Student: How does a small protein grip a surface where greasy and aromatic side chains lie beside charged and polar ones? That is the problem at this site on the Obg domain of GTPase Obg 1 from Anaplasma marginale.

The target sequence is: MSFVDEAKIHVKGGKGGDGCVSFRREKFIEFGGPDGGNGGNGGSVIFIASSAVNTLLYFRYNQHIRAENGKAGSGKGKFGAAGRNRVVEVPVGTQLYDEDGNTLIADLNNIGQQYTVAAGGRGGIGNAQYKSSTNRAPTYFTYGTLGEEHCVLLKLKIV

The starting minibinder, 64 residues long, is: QREERLREARRALDEFEARLRREVGRDENAIQALGLRFIQAVVQRYGQSVAEEIARDFAEWRRR

Co-folded model of the target and the binder:
Amino acid sequence: MSFVDEAKIHVKGGKGGDGCVSFRREKFIEFGGPDGGNGGNGGSVIFIASSAVNTLLYFRYNQHIRAENGKAGSGKGKFGAAGRNRVVEVPVGTQLYDEDGNTLIADLNNIGQQYTVAAGGRGGIGNAQYKSSTNRAPTYFTYGTLGEEHCVLLKLKIV
Amino acid sequence: QREERLREARRALDEFEARLRREVGRDENAIQALGLRFIQAVVQRYGQSVAEEIARDFAEWRRR
Repeated sequence: MSFVDEAKIHVKGGKGGDGCVSFRREKFIEFGGPDGGNGGNGGSVIFIASSAVNTLLYFRYNQHIRAENGKAGSGKGKFGAAGRNRVVEVPVGTQLYDEDGNTLIADLNNIGQQYTVAAGGRGGIGNAQYKSSTNRAPTYFTYGTLGEEHCVLLKLKIV
Repeated sequence: QREERLREARRALDEFEARLRREVGRDENAIQALGLRFIQAVVQRYGQSVAEEIARDFAEWRRR
């Protein structure tokens, strides 16, 4: 196996947005029900093999690759928007290894082949979703979770 | 000559960066996609050694 080019990179999926705690205000009603919406999922970092690129040089100097965070939920039941994925072109023949170069994680040999390197985090749950017959005005919510975070070694294979 | 190619590549980089701010603003997905293609074009036109300096300069510009 011959390698021409290498780059170590840090890849992070976007954080999920937090859930919201909110209550409706209604005319002539002293207590409004919960209406806090969920947060959106964070975006994922996705590599795609492309014939438009034949070197890893860009990645030697652009080593931090992050997808967009999801947005927090809002009142009136509004879910936060999902974060945008980060789609990154790599040369056909690019292999991803763990940080130490010992374990092959993915081998992108075919044009258009995709691999999710770092999944985005999950959006949090808003208080509207916790309403029940025994808790009609919940103040509970969950935070969005962190996206996956990896340090990986890219190797460009030429045979 | 390498010095001449480097000067040409730096002028191309300056124009590219100006166009990114003018037309793309701070859209990080677009900047990354266009930057990747620009660096590939520099490799093809000016060679690896010149492209290395250009890639470093572009990365610094992105951080500003």

Tutor: All structures and binding changes here are computed predictions, not laboratory measurements. The binder's second and third helices cover the target's Val53, Leu57, Tyr58, Phe59 and Tyr61, with the target's Arg84, Arg86 and Glu89 offering charges nearby. Each trial makes replacements in the incumbent, the best binder so far, and is judged against it.

Student: True or false: glutamine in place of Asn29 strengthens predicted binding.

Tutor: False; it gets far weaker in the prediction. Asn29, on the second helix, lies against the target's Arg84 and hydrogen-bonds to its Arg86 and Asn85 backbone. Glutamine keeps only packing against Arg86, so its extra carbon probably carries the amide out of position.

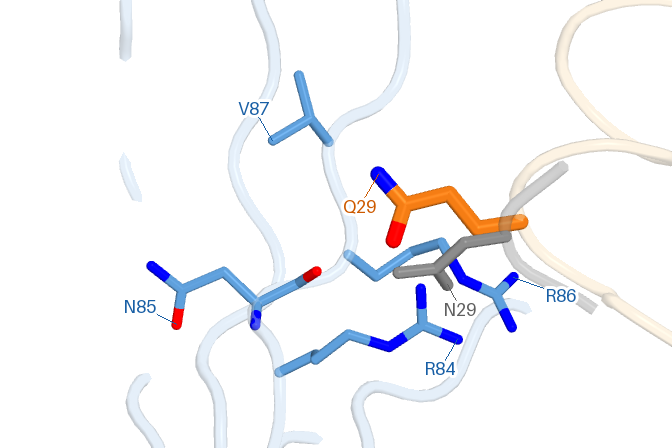
Glutamine (orange) in place of Asn29 (gray), with target Arg84, Asn85, Arg86 and Val87 in blue. The close-ups each come from a single predicted structure, whose polar contacts are dashed; the description keeps to bonds found in a majority of the models.

Student: Quick check on methionine in place of Arg56: gain, loss, or wash?

Tutor: A large predicted loss. Arg56, on the third helix, rests against the target's Tyr61. The variant cannot be placed reliably on the target, so there are no new contacts to explain why.

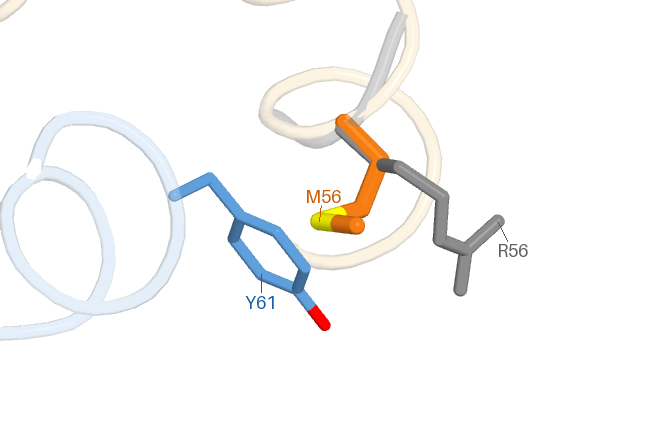
Methionine in place of Arg56, overlaid on the incumbent's pose beside target Tyr61.

Student: With tyrosine in place of Leu36 and valine in place of Ala59, would binding suffer?

Tutor: Yes, it is predicted to suffer badly. Leu36, on the second helix, nestles among the target's Val53, Tyr58, Phe59 and Glu89, while Ala59, on the third, meets its Tyr61. No dependable pose emerges. Both replacements add bulk, so crowding is plausible, but neither can be singled out.

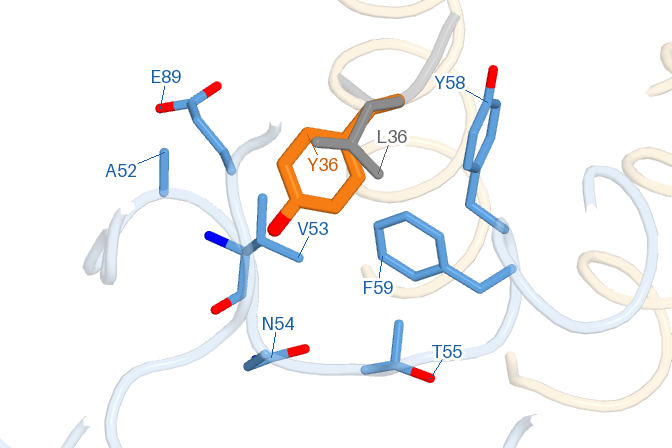
Tyrosine in place of Leu36, overlaid on the incumbent's pose near target Val53, Tyr58, Phe59 and Glu89.

Student: True or false: glutamate in place of Arg37 improves modelled binding.

Tutor: False; modelled binding falls sharply. Arg37, on the second helix, touches the target's Ala52 and forms a salt bridge with its Glu89. The variant's placement is uncertain, but reversing the charge would presumably turn that attraction into repulsion.

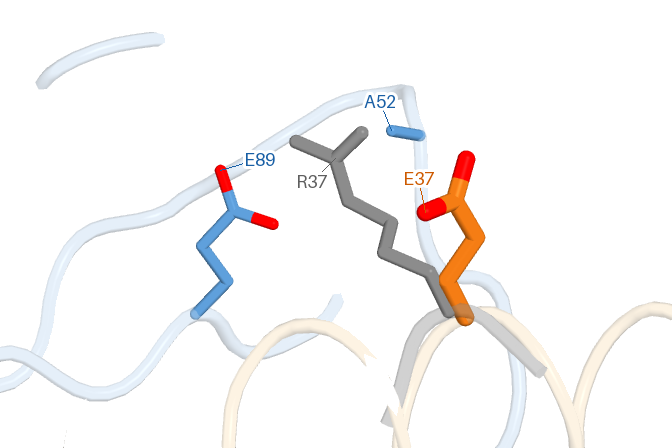
Glutamate in place of Arg37, with target Ala52 and Glu89.

Student: Aspartate in place of Asn29: gain, loss, or wash?

Tutor: A predicted loss. Aspartate forms salt bridges with the target's Arg84 and Arg86, and the binder's Ala55 gains contact with target Leu57, but the hydrogen bond to the target's Asn85 backbone disappears. Asparagine's side chain can donate a hydrogen bond and aspartate's cannot, which may matter more here than matching charges.

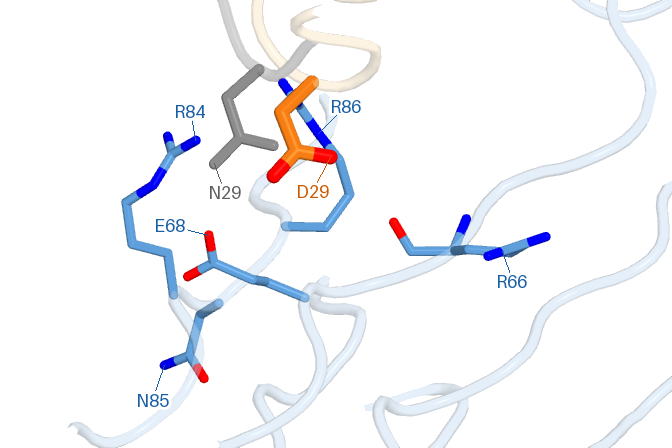
Aspartate in place of Asn29, with target Arg84, Asn85 and Arg86.

Student: Would binding suffer with methionine in place of Asn29 and tyrosine in place of Arg37?

Tutor: Yes, severely, according to the prediction, which settles on no trustworthy arrangement. Methionine lacks the amide that bonds to the target's Asn85 and Arg86, and tyrosine lacks the charge that pairs with its Glu89. Either could be responsible.

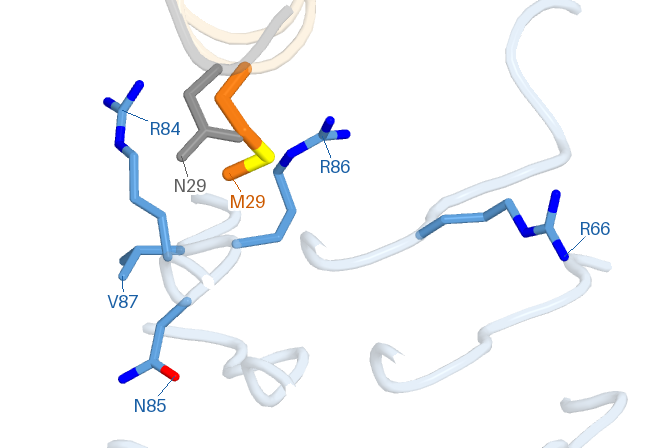
Methionine in place of Asn29, overlaid on the incumbent's pose near target Arg84, Asn85 and Arg86.

Student: True or false: tryptophan in place of Arg56, with valine in place of Ala59, tightens predicted binding.

Tutor: False; a much weaker hold is expected. Both original residues lean on the target's Tyr61, and the variant finds no convincing fit. There may be too little room around that ring, though this trial cannot separate the replacements.

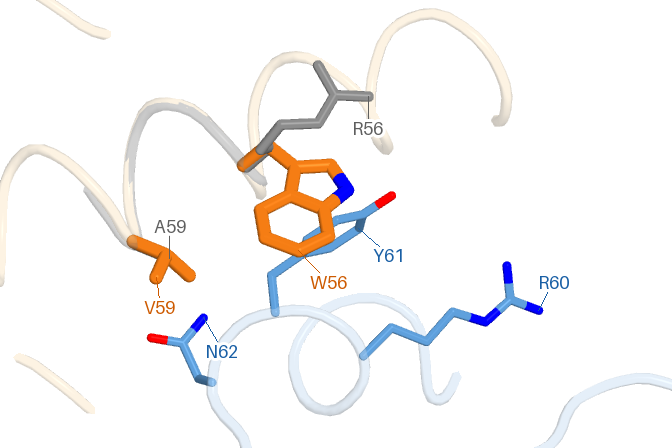
Tryptophan in place of Arg56 and valine in place of Ala59, overlaid on the incumbent's pose near target Arg60, Tyr61 and Asn62.

Student: Is asparagine in place of Leu36 a gain, a loss, or a wash?

Tutor: A heavy computed loss, with no reliable pose. Asparagine is close to leucine in size but polar, which suggests that the patch formed by the target's Val53, Tyr58 and Phe59 needs a hydrophobic partner.

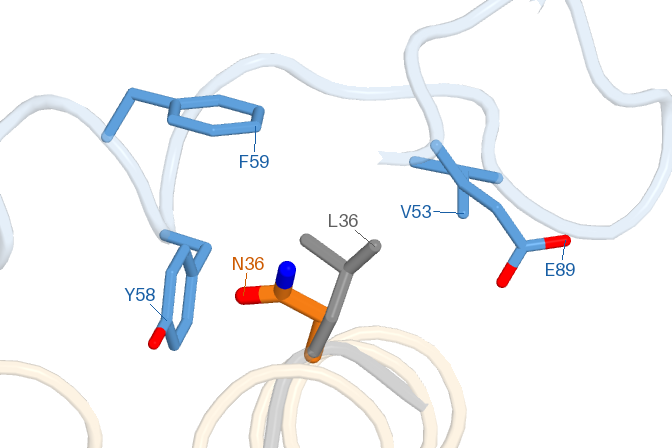
Asparagine in place of Leu36, overlaid on the incumbent's pose near target Val53, Tyr58, Phe59 and Glu89.

Student: If tyrosine goes in place of Ala55, does binding suffer?

Tutor: Yes, predicted binding suffers greatly. Ala55, on the third helix, sits against the target's Tyr61. The variant's contacts are uncertain, but a large ring probably cannot fit where a methyl group does.

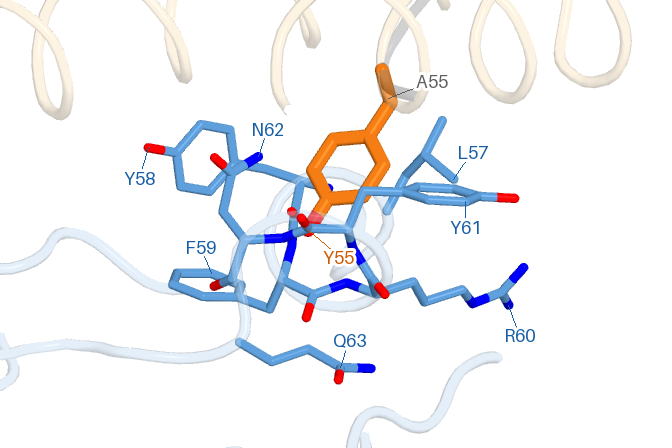
Tyrosine in place of Ala55, overlaid on the incumbent's pose near target Leu57, Tyr58 and Tyr61.

Student: True or false: serine in place of Gln40 strengthens computed binding.

Tutor: True, computed binding improves greatly, and this becomes the incumbent. Like glutamine, serine at this second-helix position hydrogen-bonds to both the backbone and side chain of the target's Asn54. It gives up packing against target Val53, while the binder's Ala55 now reaches target Leu57. Making those bonds with a shorter, less flexible side chain may let the helices seat better.

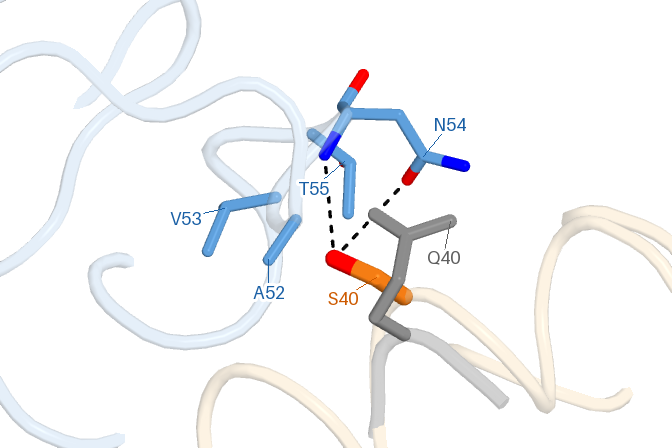
Serine in place of Gln40, with target Ala52, Val53, Asn54 and Thr55.

Student: Quick check on leucine in place of Arg37 plus glutamine in place of Arg56: gain, loss, or wash?

Tutor: A large predicted loss against the Ser40 incumbent. The new residues still touch the target's Ala52 and Tyr61, respectively, but the salt bridge to its Glu89 is gone. New contacts from the binder's Asn29 and Gln32 do not compensate. The missing bridge is a likely cause, though it is not isolated.

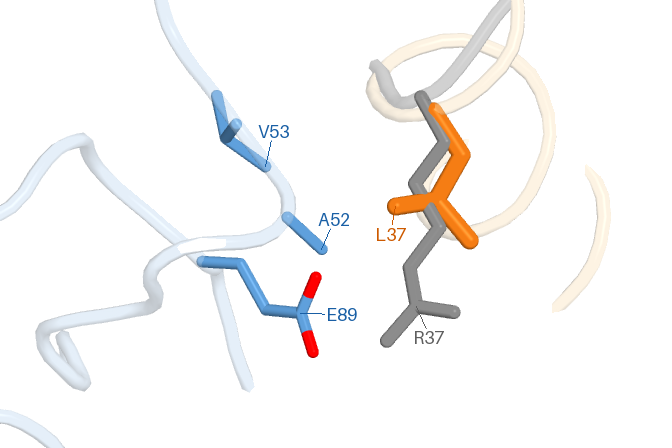
Leucine in place of Arg37, with target Ala52, Val53 and Glu89.

Student: Would glutamate in place of Leu36 and asparagine in place of Glu52 hurt binding?

Tutor: Yes, modelled binding drops steeply, and the pose becomes uncertain. In the incumbent, Glu52 on the third helix lies against the target's Leu57, and Leu36 covers the hydrophobic patch. Burying a charge in that patch is probably costly, but both replacements may contribute.

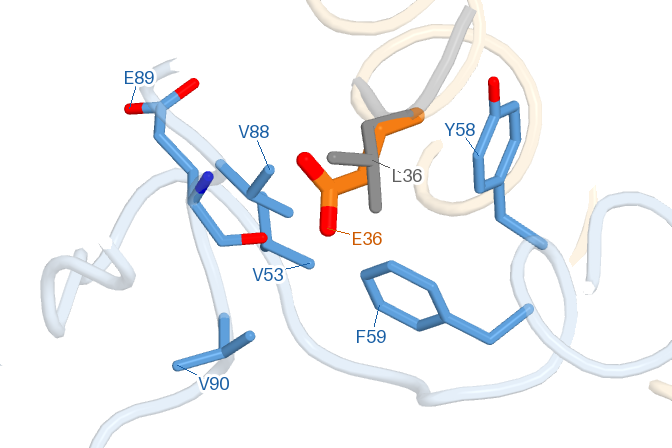
Glutamate in place of Leu36, overlaid on the incumbent's pose near target Val53, Tyr58, Phe59 and Glu89.

Student: True or false: isoleucine in place of Asp27 raises predicted affinity.

Tutor: False; predicted affinity is far lower. Asp27, in a binder loop, forms a salt bridge with the target's Arg84, whereas isoleucine finds no lasting partner. The binder's Ser40 gains packing with target Val53, and its Arg56 a hydrogen bond to target Tyr61, but the charge pair seems worth more.

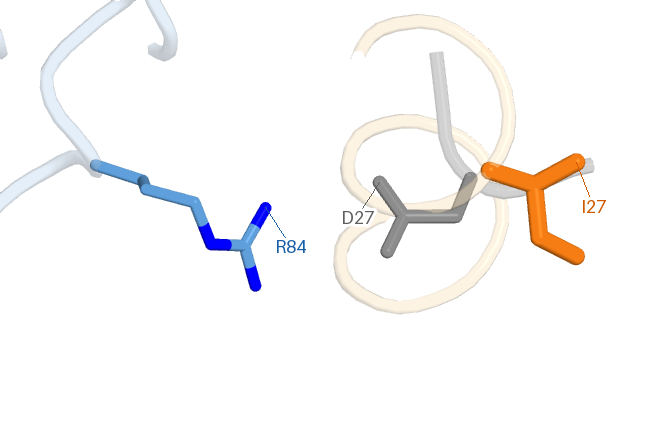
Isoleucine in place of Asp27, with target Arg84.

Student: Gain, loss, or wash for leucine in place of Arg62?

Tutor: A large loss in the prediction. Arg62, on the binder's third helix, hydrogen-bonds to the target's Tyr58 and Asn62. Leucine makes no consistent contact and the binder shifts position, suggesting that those bonds help hold it in place.

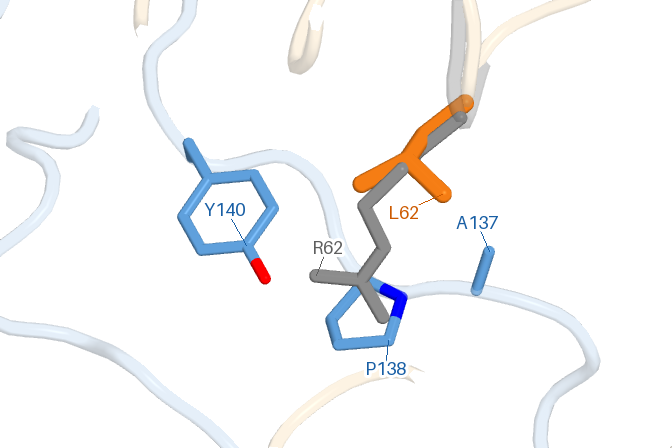
Leucine in place of Arg62, with the incumbent overlaid on the new pose near target Ala137, Pro138 and Tyr140.

Student: With isoleucine in place of Leu36 and methionine in place of Gln48, would binding suffer?

Tutor: No, it is predicted to improve, and both join Ser40 in the incumbent. Isoleucine keeps the target's Val53, Tyr58 and Phe59 covered while leaving its Glu89. On the third helix, Gln48 only grazes the target's Leu57, whereas methionine packs against it. The binder's Asn29 also gains contact with target Arg84, and its Gln32 a hydrogen bond to the target's Val87 backbone. Better hydrophobic matching is a reasonable explanation, but the credit belongs to the pair.

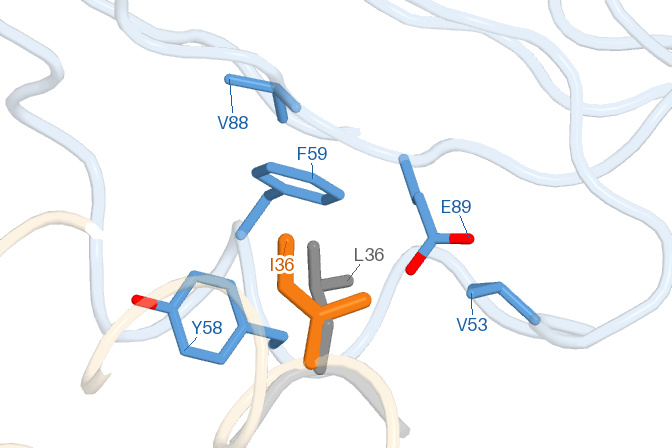
Isoleucine in place of Leu36, with target Val53, Tyr58, Phe59 and Glu89.

Student: True or false: in this incumbent, glutamine in place of Asn29 strengthens modelled binding.

Tutor: False; modelled binding weakens. Glutamine keeps the bond to the target's Asn85 backbone this time, but loses contact with its Arg84 and touches Arg86 without a hydrogen bond. The shorter amide again appears to fit better.

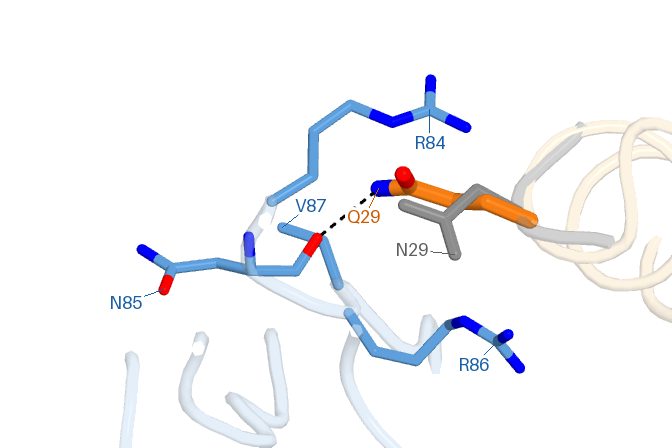
Glutamine in place of Asn29, with target Arg84, Asn85, Arg86 and Val87.

Student: Glutamate in place of Asn29 with leucine in place of Ile39: gain, loss, or wash?

Tutor: A large computed loss. Glutamate lies against the target's Arg86 without asparagine's hydrogen bonds. Ile39, on the second helix, touches the target's Leu57 and Tyr58, but leucine reaches only Tyr58. The binder's Asp27 salt bridge and Gln32 hydrogen bond also vanish. Together these losses seem to outweigh new contacts, including a salt bridge from binder Glu52 to target Arg60, though neither replacement can be blamed alone.

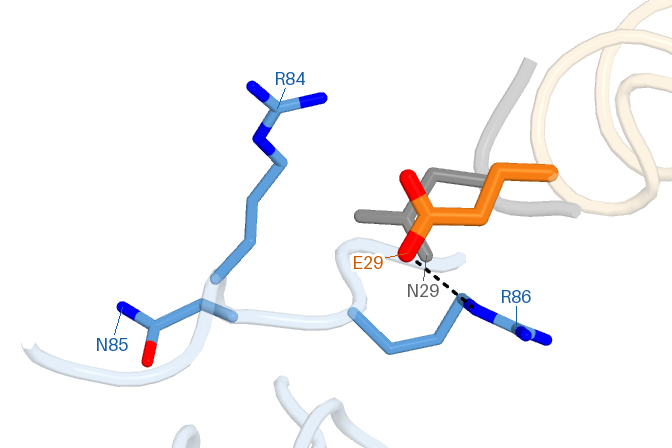
Glutamate in place of Asn29, with target Arg84, Asn85 and Arg86.

Student: If methionine now goes in place of Arg56, does binding suffer?

Tutor: No, it is expected to hold about steady, and the incumbent stays. Methionine rests against the target's Tyr61 as arginine does. The same replacement fares far worse in the starting design, so perhaps the improved interface tolerates more; the contacts alone do not explain the difference.

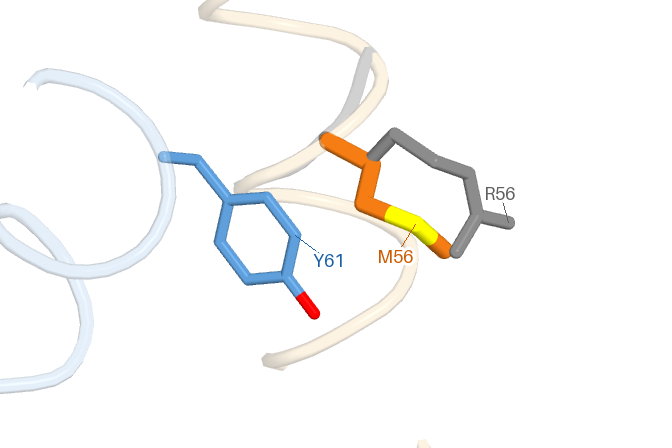
Methionine in place of Arg56, with target Tyr61.

Student: Which design comes out best, and what does this target want?

Tutor: The best carries serine in place of Gln40, isoleucine in place of Leu36 and methionine in place of Gln48. It is predicted to bind far better than the start, with a confidently modelled interface.

Its sequence is: QREERLREARRALDEFEARLRREVGRDENAIQALGIRFISAVVQRYGMSVAEEIARDFAEWRRR

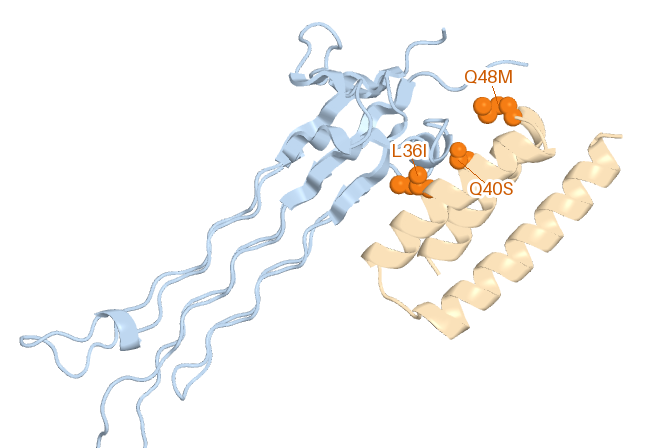
The final complex, with the target pale blue, the binder pale orange, and the binder's Ile36, Ser40 and Met48 side chains as orange spheres.

Tutor: The predictions favor a closely fitted hydrophobic center. Binder position 36 suits an aliphatic side chain against the target's Val53, Tyr58 and Phe59, and the binder's Ile39 and Met48 cover target Leu57. Small alanines at binder positions 55 and 59 suit target Tyr61, though the evidence for 59 comes only from paired replacements. Position 56 accepts arginine or methionine in the final design.

Around that center, they favor specific polar partners on the binder: a short serine at 40 for target Asn54, asparagine at 29 for target Asn85 and Arg86, aspartate at 27 for target Arg84, arginine at 37 for target Glu89, and arginine at 62 for target Tyr58 and Asn62. They argue against polar or charged residues at binder position 36, extra bulk at 55 or 59, longer or acidic side chains at 29, and trading the charges at 27, 37 or 62 for hydrophobic groups.